# Side-chain swaps in a minibinder against a cupin domain protein

An aspartate on a strand of the target, an (S)-ureidoglycine aminohydrolase cupin domain-containing protein, met both an arginine and a histidine of the starting 76-residue minibinder. Every structure and binding effect described here came from a prediction, and none was measured.

Target sequence: MSRYALAALLSFSVMTAVDAHAETIKPIKASRSDLAGAIFNRADAVKKDEGGETSADVATFTSTDNAYQTGVYRSGPSHEEIKGPHGLPYNEFLYFLSGSVKLTSSDGSVMLVKTGEAVTLPKGWTGHFDTPGYTKLYVTYNPDDRKK

Starting binder: NEKARKEAEEDLKEYLELIEELIKNIKDEDKALELKFKARKVLHKILNIAAKNPELKALGPFVLKVYFKYVGRMPI

Here is the predicted structure of the unmutated complex.
């Protein structure tokens, strides 16, 4: 093997070795401190504090295909309505880290969900909710948002 | 980096298209709600990229200004 052929092979090997690393998919943690409210100090927090309306929202993960999202949300006192004909546009799992909500479905049935409790609102749900304020851990899923 | 810039550009294009569609459908409460949730998801992706990449940090304030103008806060 000539000196030039050996040098070229070594140079090629070094370049391919430098370029040939794979990124490890990592778990995404929300610490106890994050869930207590520190997460809302992140630069990517969406905050509103105007006109008596307060909220803070941090998405901790959005899947590449858009169908799946997790996050932490804080709300001040509010009344919100979800109307038909299509209702809630995703399935949502909610775990209440603080506060409470009163859920009134469109048939008039009422459910109170408190700190330390969880509820699932299925896609298509219609009704309203009332709250003195809360913080939730949430998961949303909608396969109709899927890309590709 | 270049990967992050490319992702941010794709997400920003999608975001602005969703906002345009929302404006066109603002009186259709059902369609508007769907578009607001879609825009919110893309907003969060853009904000995450901007927070991780200092060269893109100006992107965050821009997309948030648009968000609060046309979307506002989400219920539940």
């Amino acid at each position: 093997m000539s000196r030039y052929a050996l040098a070229a092979l070594l140079s090629f090997s070094v370049m391919t070795a430098v370029d040939a690393h794979a990124e490890t998919i990592k778990p995404i943690k929300a610490s106890r401190s994050d869930l207590a409210g520190a997460i809302f100090n992140r630069a990517d927090a969406v905050k509103k504090d105007e006109g008596g309306e307060t909220s803070a929202d941090v998405a901790t993960f959005t899947s590449t295909d858009n169908a799946y999202q997790t996050g932490v949300y804080r709300s001040g006192p509010s009344h919100e309505e979800i109307k038909g004909p299509h209702g809630l546009p995703y399935n949502e799992f909610l775990y209440f880290l603080s506060g409470s909500v009163k859920l009134t479905s469109s048939d008039g049935s009422v459910m109170l969900v408190k700190t330390g409790e969880a509820v699932t609102l299925p896609k298509g749900w219609t009704g309203h909710f009332d709250t003195p304020g809360y913080t939730k851990l949430y998961v949303t899923y909608n396969p109709d948002d899927r890309k590709k | 980096n270049e990967k992050a810039r490319k992702e941010a550009e794709e997400d920003l294009k999608e975001y602005l298209e969703l906002i345009e569609e929302l404006i066109k459908n603002i009186k259709d409460e059902d369609k508007a709600l769907e578009l607001k949730f879609k825009a919110r998801k893309v907003l969060h992706k853009i904000l995450n990229i901007a927070a991780k990449n200092p060269e893109l940090k100006a992107l965050g304030p821009f997309v948030l200004k648009v968000y609060f103008k046309y979307v506002g806060r989400m219920p539940i």

That aspartate was Asp57, and its partners were Arg40 and His44 on the binder's second helix. The same helix reached the target loop around His86 and Pro89, while the third helix covered target Val46. The binder's tail, Arg73 to Ile76, lay against target Tyr73, Glu80 and Phe129. Each mutant of the binder was compared with the parent sequence, meaning the best design up to that point.

1. Asp30 to Leu, Phe37 to Thr, Lys38 to Leu and Phe68 to Tyr together gave a far poorer predicted binder. In the parent sequence, Asp30 had hydrogen-bonded to target His86, Phe37 had rested on target Pro89 and Tyr90, Lys38 on target Asp145, and Phe68 on target Val46 and Lys48. The mutant could not be placed reliably, so no single swap could be blamed, and all were dropped.

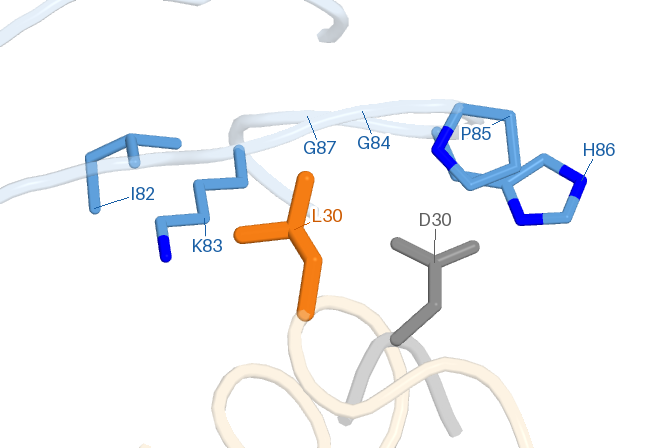
Asp30 to Leu laid onto the parent's pose, with the old side chain gray, the new one orange and target residues, including Pro85 and His86, blue. The close-ups each come from a single predicted structure, whose polar contacts are dashed; only those that persist from model to model count as bonds in the text.

2. With Asn48 to Ser and Arg73 to Gln, predicted binding was about the same. Position 48, on the second helix, only grazed the target either way. In the tail, glutamine gave up arginine's salt bridge to target Glu80 and hydrogen bonds to target Tyr73 and Ser75, settling against target Lys48, Glu53 and Ser55. A new hydrogen bond from binder Asp30 to the backbone of target Gly87 may have helped compensate. Neither swap was kept.

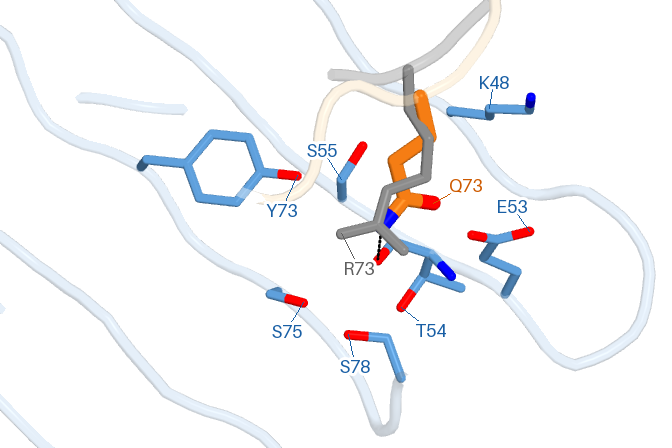
Arg73 to Gln, with target Lys48, Glu53, Ser55 and Tyr73.

3. The mutant combining Glu29 to Arg, Arg40 to His, Leu47 to Ser and Arg73 to Leu came out behind in the prediction. It removed the arginines that had paired with target Asp57 and Glu80, along with the leucine against target Asp44. Lost charge pairing was a plausible cause, but there was no trustworthy structure to check, and the parent sequence stayed.

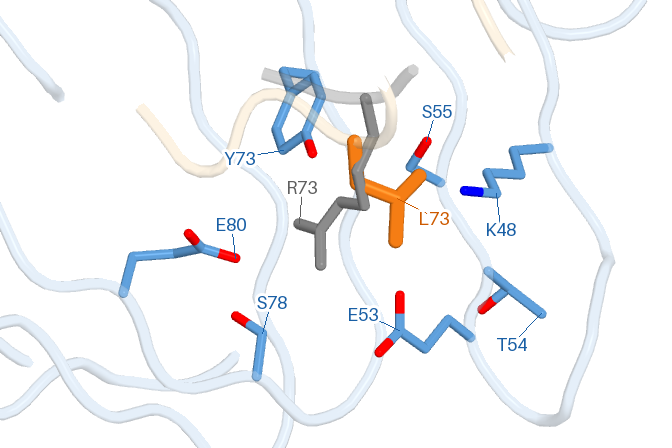
Arg73 to Leu, with target Ser55, Tyr73 and Glu80.

4. Ala51 to Val, on the second helix, left predicted binding essentially unchanged. The larger side chain leaned on target Ala43 and Asp44, which alanine had hardly reached, while binder Arg73 lost its packing against target Ser55. Extra contact with this target loop brought no evident net benefit, and alanine was retained.

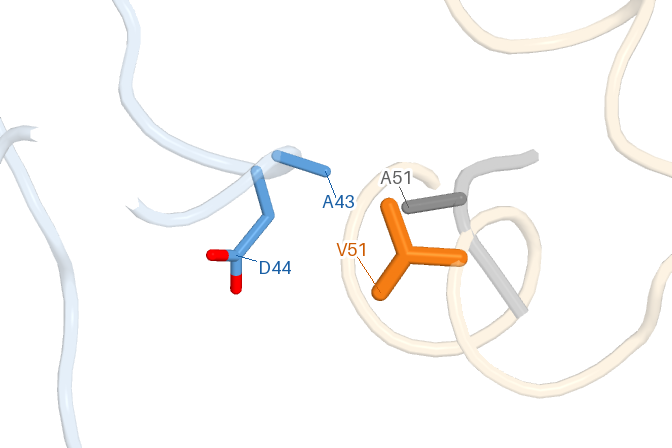
Ala51 to Val beside target Ala43 and Asp44.

5. Asp30 to Arg was predicted to destabilize the complex. Arginine still touched and hydrogen-bonded to target His86, but it lost aspartate's bond to that residue's backbone and its contact with target Pro85. A long, positive side chain probably fitted this loop less well than a short one. The swap was discarded.

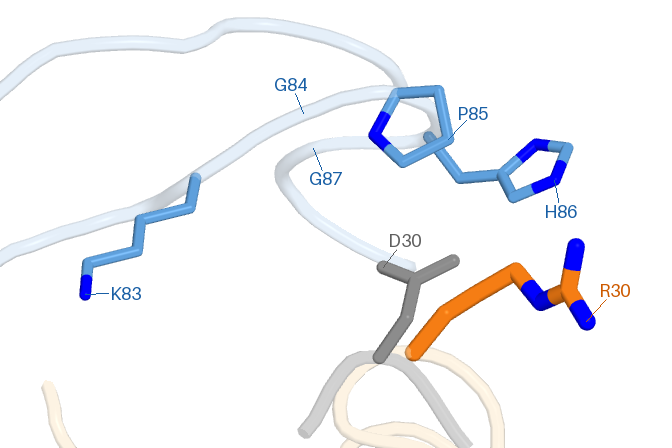
Asp30 to Arg at the target loop from Lys83 to Gly87.

6. Asp30 to Asn with Ile76 to Met made a better predicted binder. The neutral amide stayed against target His86 and hydrogen-bonded to the backbone of target Lys83. At the binder's C-terminus, methionine kept isoleucine's contact with target Phe129 but lost those with target Leu121 and Lys136. This comparison could not divide the credit between the swaps, and both entered the parent sequence.

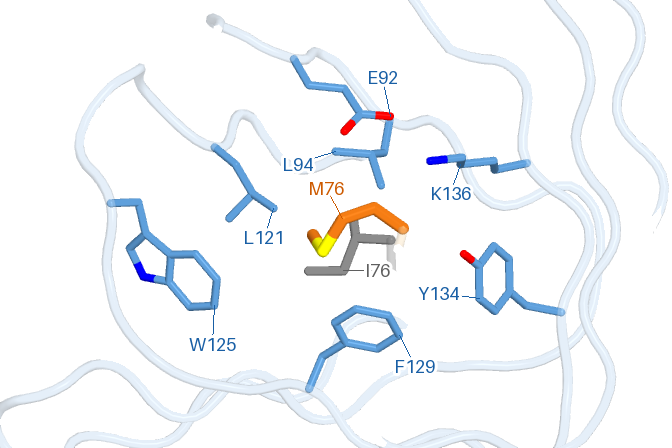
Ile76 to Met among target Leu121, Phe129, Tyr134 and Lys136.

7. Predicted binding was weaker after Arg40 to Lys. Lysine preserved the salt bridge with target Asp57 but not the hydrogen bonds to target Gln69 and Tyr138, and binder His44 lost its own bond to Asp57. Arginine's broad guanidinium group can serve several partners at once, which likely mattered in this setting. Arginine stayed.

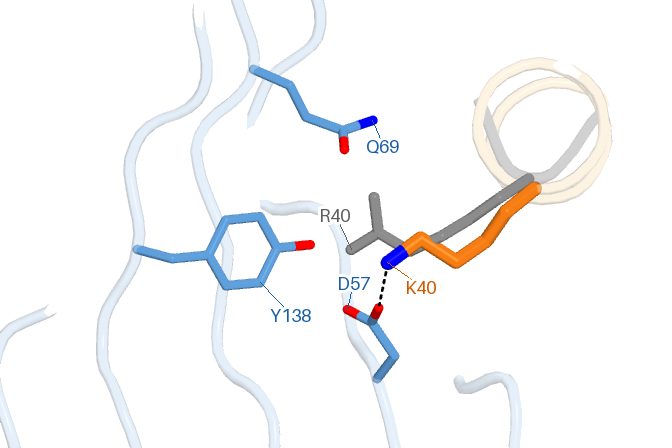
Arg40 to Lys, with target Asp57, Gln69 and Tyr138.

8. A mutant carrying Glu2 to Lys, Glu9 to Ala, Glu20 to Asp and Met76 to Arg was expected to be a weaker binder. The three first-helix positions had little or no contact with the target. Arg76 formed a salt bridge with target Glu92 and still touched target Phe129, but its charge sat close to target Lys136. That repulsion may have outweighed the new pairing, though the swap was not isolated. None was adopted.

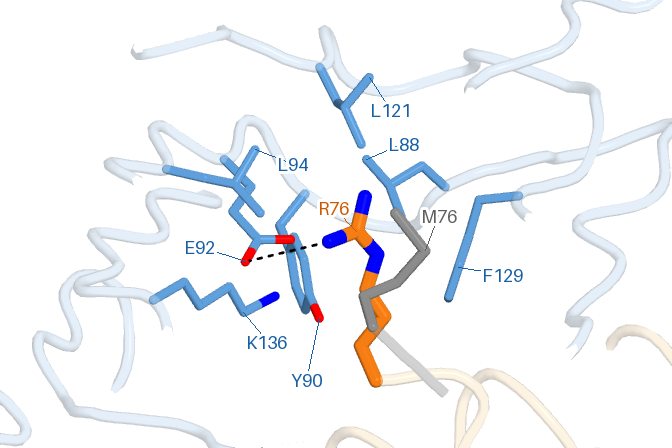
Met76 to Arg among target Glu92, Phe129 and Lys136.

9. Glu9 to Ser came out level with the parent sequence in the prediction. Neither side chain made lasting contact with the target from this first-helix position, so its charge appeared to matter little. Glutamate was left in place.

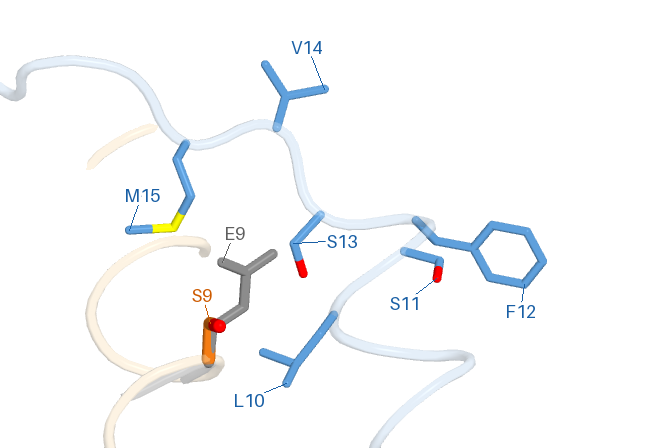
Glu9 to Ser, with the target stretch from Leu10 to Met15.

10. Arg40 to Met plus Pro75 to Met was predicted to destabilize the complex severely. Methionine at 40 could not supply a salt bridge to target Asp57, and the tail lost a rigid proline that had rested on target Glu80. Either loss could have contributed, but no dependable binding geometry emerged, and the pair was rejected.

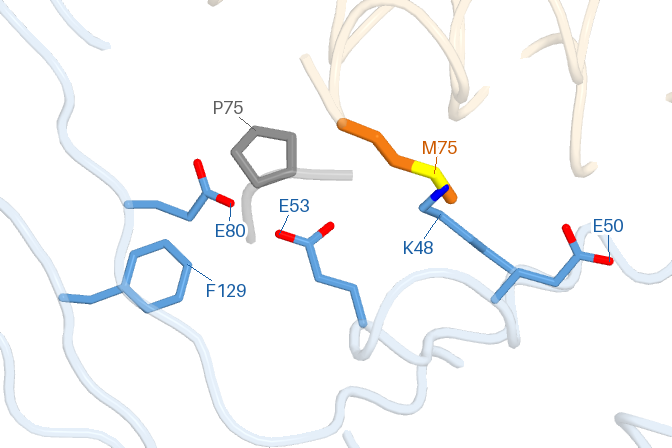
Pro75 to Met laid onto the parent's pose, with target Lys48, Glu80 and Phe129.

11. Pairing Arg40 to Phe with Met76 to Arg made predicted binding far weaker. The swaps put an uncharged ring where target Asp57 had found a positive partner, and a charge where methionine had met target Phe129. This mismatch was an inference from the parent's structure, since the mutant's placement was uncertain. The parent sequence was unchanged.

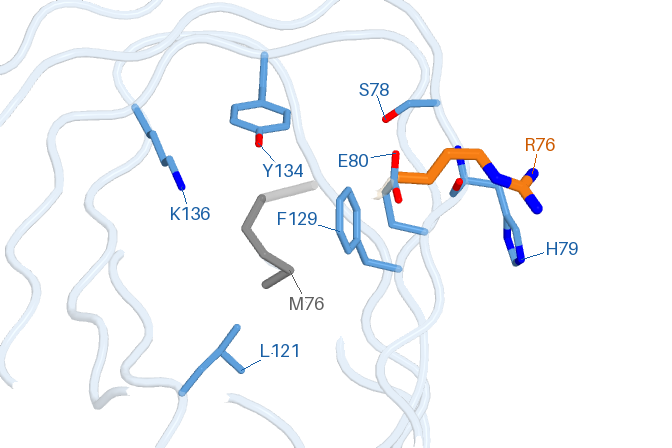
Met76 to Arg laid onto the parent's pose, with target Glu80, Phe129 and Lys136.

12. Glu29 to Asp, near the start of the second helix, came out ahead in the prediction. Glutamate had both lain against target Lys83 and formed a salt bridge with it, whereas aspartate kept only the bridge. The shorter acid may have held the same charge pair with less flexibility to lose, although the contacts alone did not explain the gain. Asp29 was carried forward.

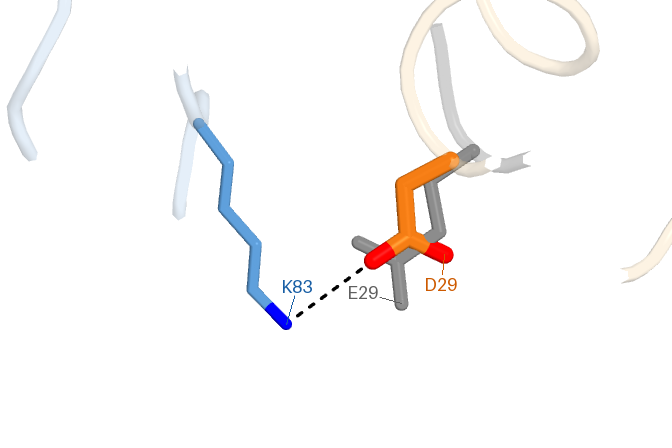
Glu29 to Asp beside target Lys83.

13. Arg73 to His yielded a poorer predicted binder. In this parent sequence, arginine bridged to target Glu53 and Glu80. Histidine, shorter and mostly neutral, instead touched target Lys48 and hydrogen-bonded to target Ser55. The binder also shifted, and its Arg40 lost a bond to target Gln69. Because glutamine had been tolerated at 73 in mutant 2, the shift may have mattered as much as the lost charge. Arginine was kept.

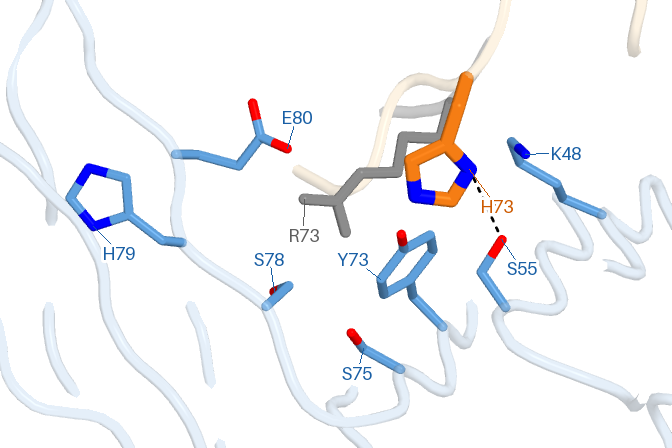
Arg73 to His, with target Lys48, Ser55 and Glu80.

14. Asn30 to Asp, restoring the starting residue, weakened predicted binding. Aspartate hydrogen-bonded to target His86 but lacked asparagine's bond to the backbone of target Lys83, and neighboring binder Asp29 lost its salt bridge to that lysine. With the swap isolated, the result suggested that this loop suited a neutral polar group better than an acid at 30. Asparagine remained.

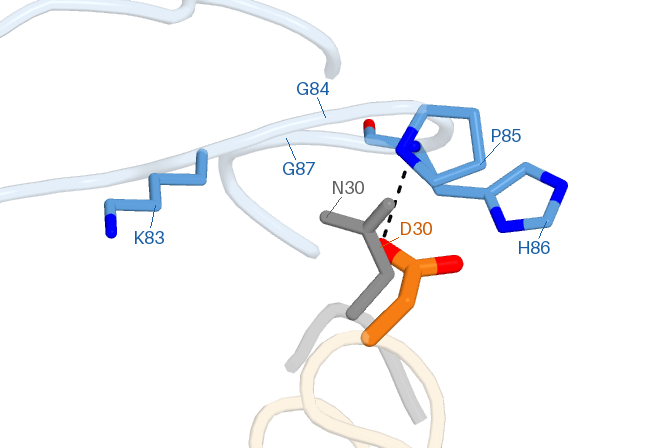
Asn30 to Asp, with target Lys83, Pro85 and His86.

15. Arg40 to Lys together with Phe62 to Tyr fell behind in the prediction. Lysine again held target Asp57 without bonding to target Gln69 or Tyr138. On the third helix, tyrosine lost phenylalanine's contact with target Met1. The result echoed mutant 7, leaving the tyrosine's share unclear, and neither swap was retained.

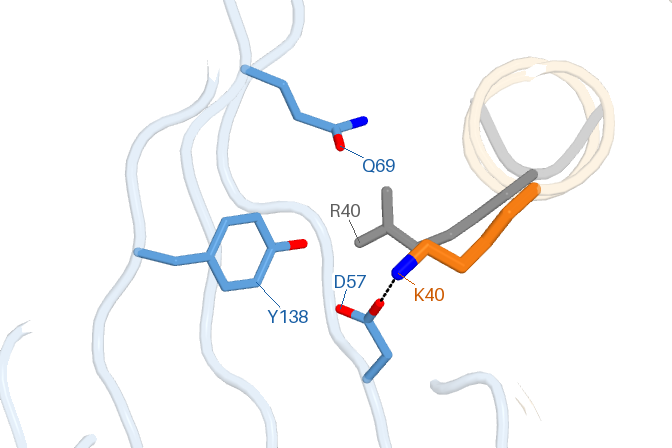
Arg40 to Lys near target Asp57, Gln69 and Tyr138.

16. Combining Arg40 to Lys with Met76 to His produced what was expected to be a weaker binder. Lysine gave up the same hydrogen bonds as before. Met76 had by now nestled among target Leu94, Phe96, Val101, Phe129 and Tyr134, whereas histidine lay against target Tyr73. A polar ring probably suited that largely nonpolar pocket less well, though the lysine could also explain the result. The mutant was set aside.

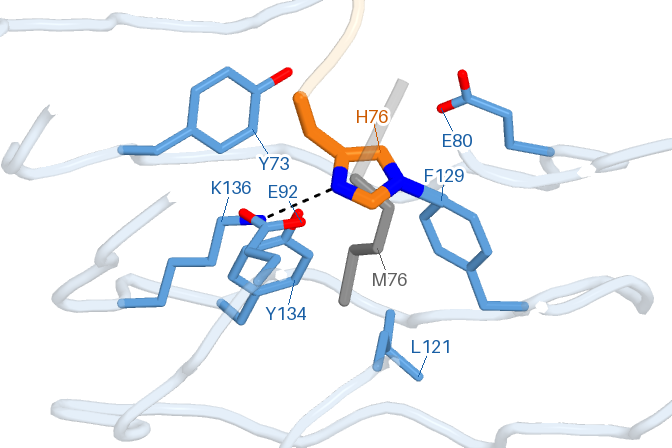
Met76 to His, with target Tyr73, Phe129 and Tyr134.

17. Glu20 to Lys, Asn30 to Ser, Arg40 to Lys and Asn48 to Gln were jointly predicted to stabilize the complex. Position 20 lost a salt bridge to target Arg3, Ser30 touched target His86 without asparagine's hydrogen bonds, and Lys40 kept only the bridge to target Asp57. The longer Gln48 reached target Asp44 and hydrogen-bonded to the backbone of target Ala59. The binder shifted, and its Lys38 paired with target Asp145. These gains may have offset the cost of lysine at 40, but no swap could be credited alone. All four joined the parent sequence.

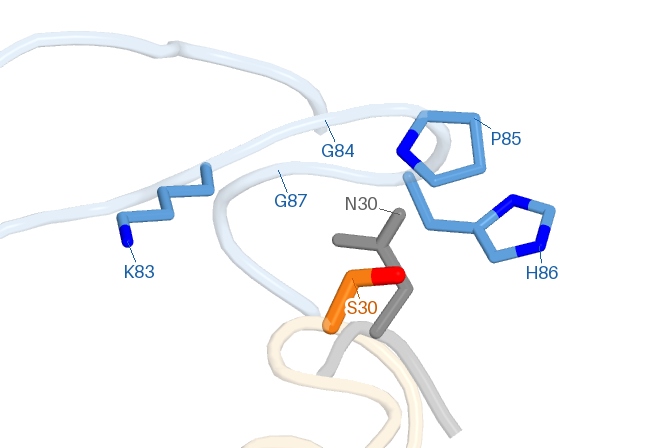
Asn30 to Ser at the target loop from Lys83 to Gly87.

18. Met76 to Leu gave a poorer predicted binder. Leucine sat against target Leu121 and Phe129, but the residue's backbone no longer hydrogen-bonded to target Glu80, Tyr134 and Lys136. Both side chains are nonpolar, so shape was the likelier cause, with unbranched, flexible methionine perhaps letting the chain end settle more favorably. Methionine was retained.

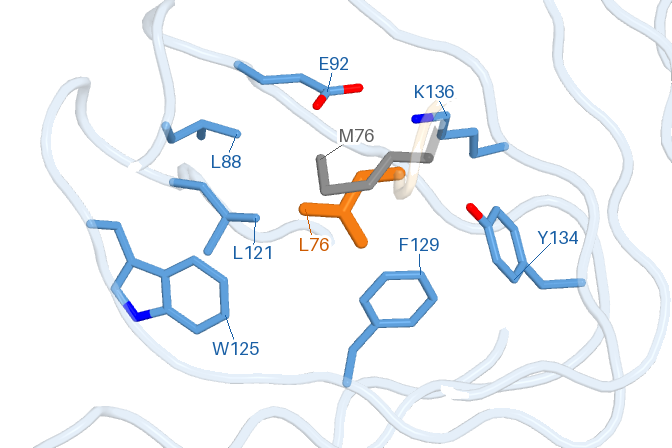
Met76 to Leu among target Leu121, Phe129, Tyr134 and Lys136.

Mutant 17 was the best design overall and a far better predicted binder than the start. It carried Glu20 to Lys, Glu29 to Asp, Asp30 to Ser, Arg40 to Lys, Asn48 to Gln and Ile76 to Met, and its interface was modelled with confidence.

Final binder: NEKARKEAEEDLKEYLELIKELIKNIKDDSKALELKFKAKKVLHKILQIAAKNPELKALGPFVLKVYFKYVGRMPM

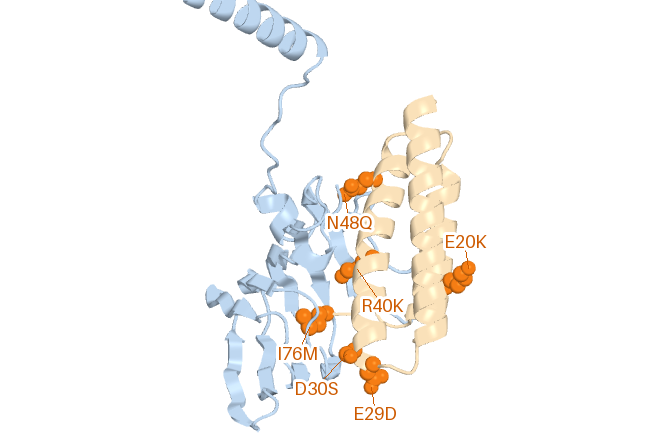
The whole final complex, with the target pale blue, the binder pale orange and side chains that differ from the start as orange spheres.

Against this target, the predictions favored a second helix presenting a positive charge at 40 to target Asp57, with His44 alongside. Arginine did better than lysine in a direct comparison, and lysine came out ahead only with other swaps and a shifted binder. At the target loop from Lys83 to His86, the preference was for a short acid at 29 and a small, neutral polar residue at 30. Around these, the final model placed binder Leu33 and Phe37 on target Pro89, and binder Leu43, Leu47, Leu64 and Phe68 around target Val46. Binder Lys38 and Lys41 paired with target Asp145, and binder Gln48 reached the target backbone, though none of these supporting contacts was tested alone.

In the tail, the predictions favored flexible, nonpolar methionine at 76, against target Phe129. They disfavored leucine there, histidine at 73, and either aspartate or arginine at 30. Mutants with arginine or histidine at 76, or with neither arginine nor lysine at 40, also consistently fell behind, although each carried other swaps as well.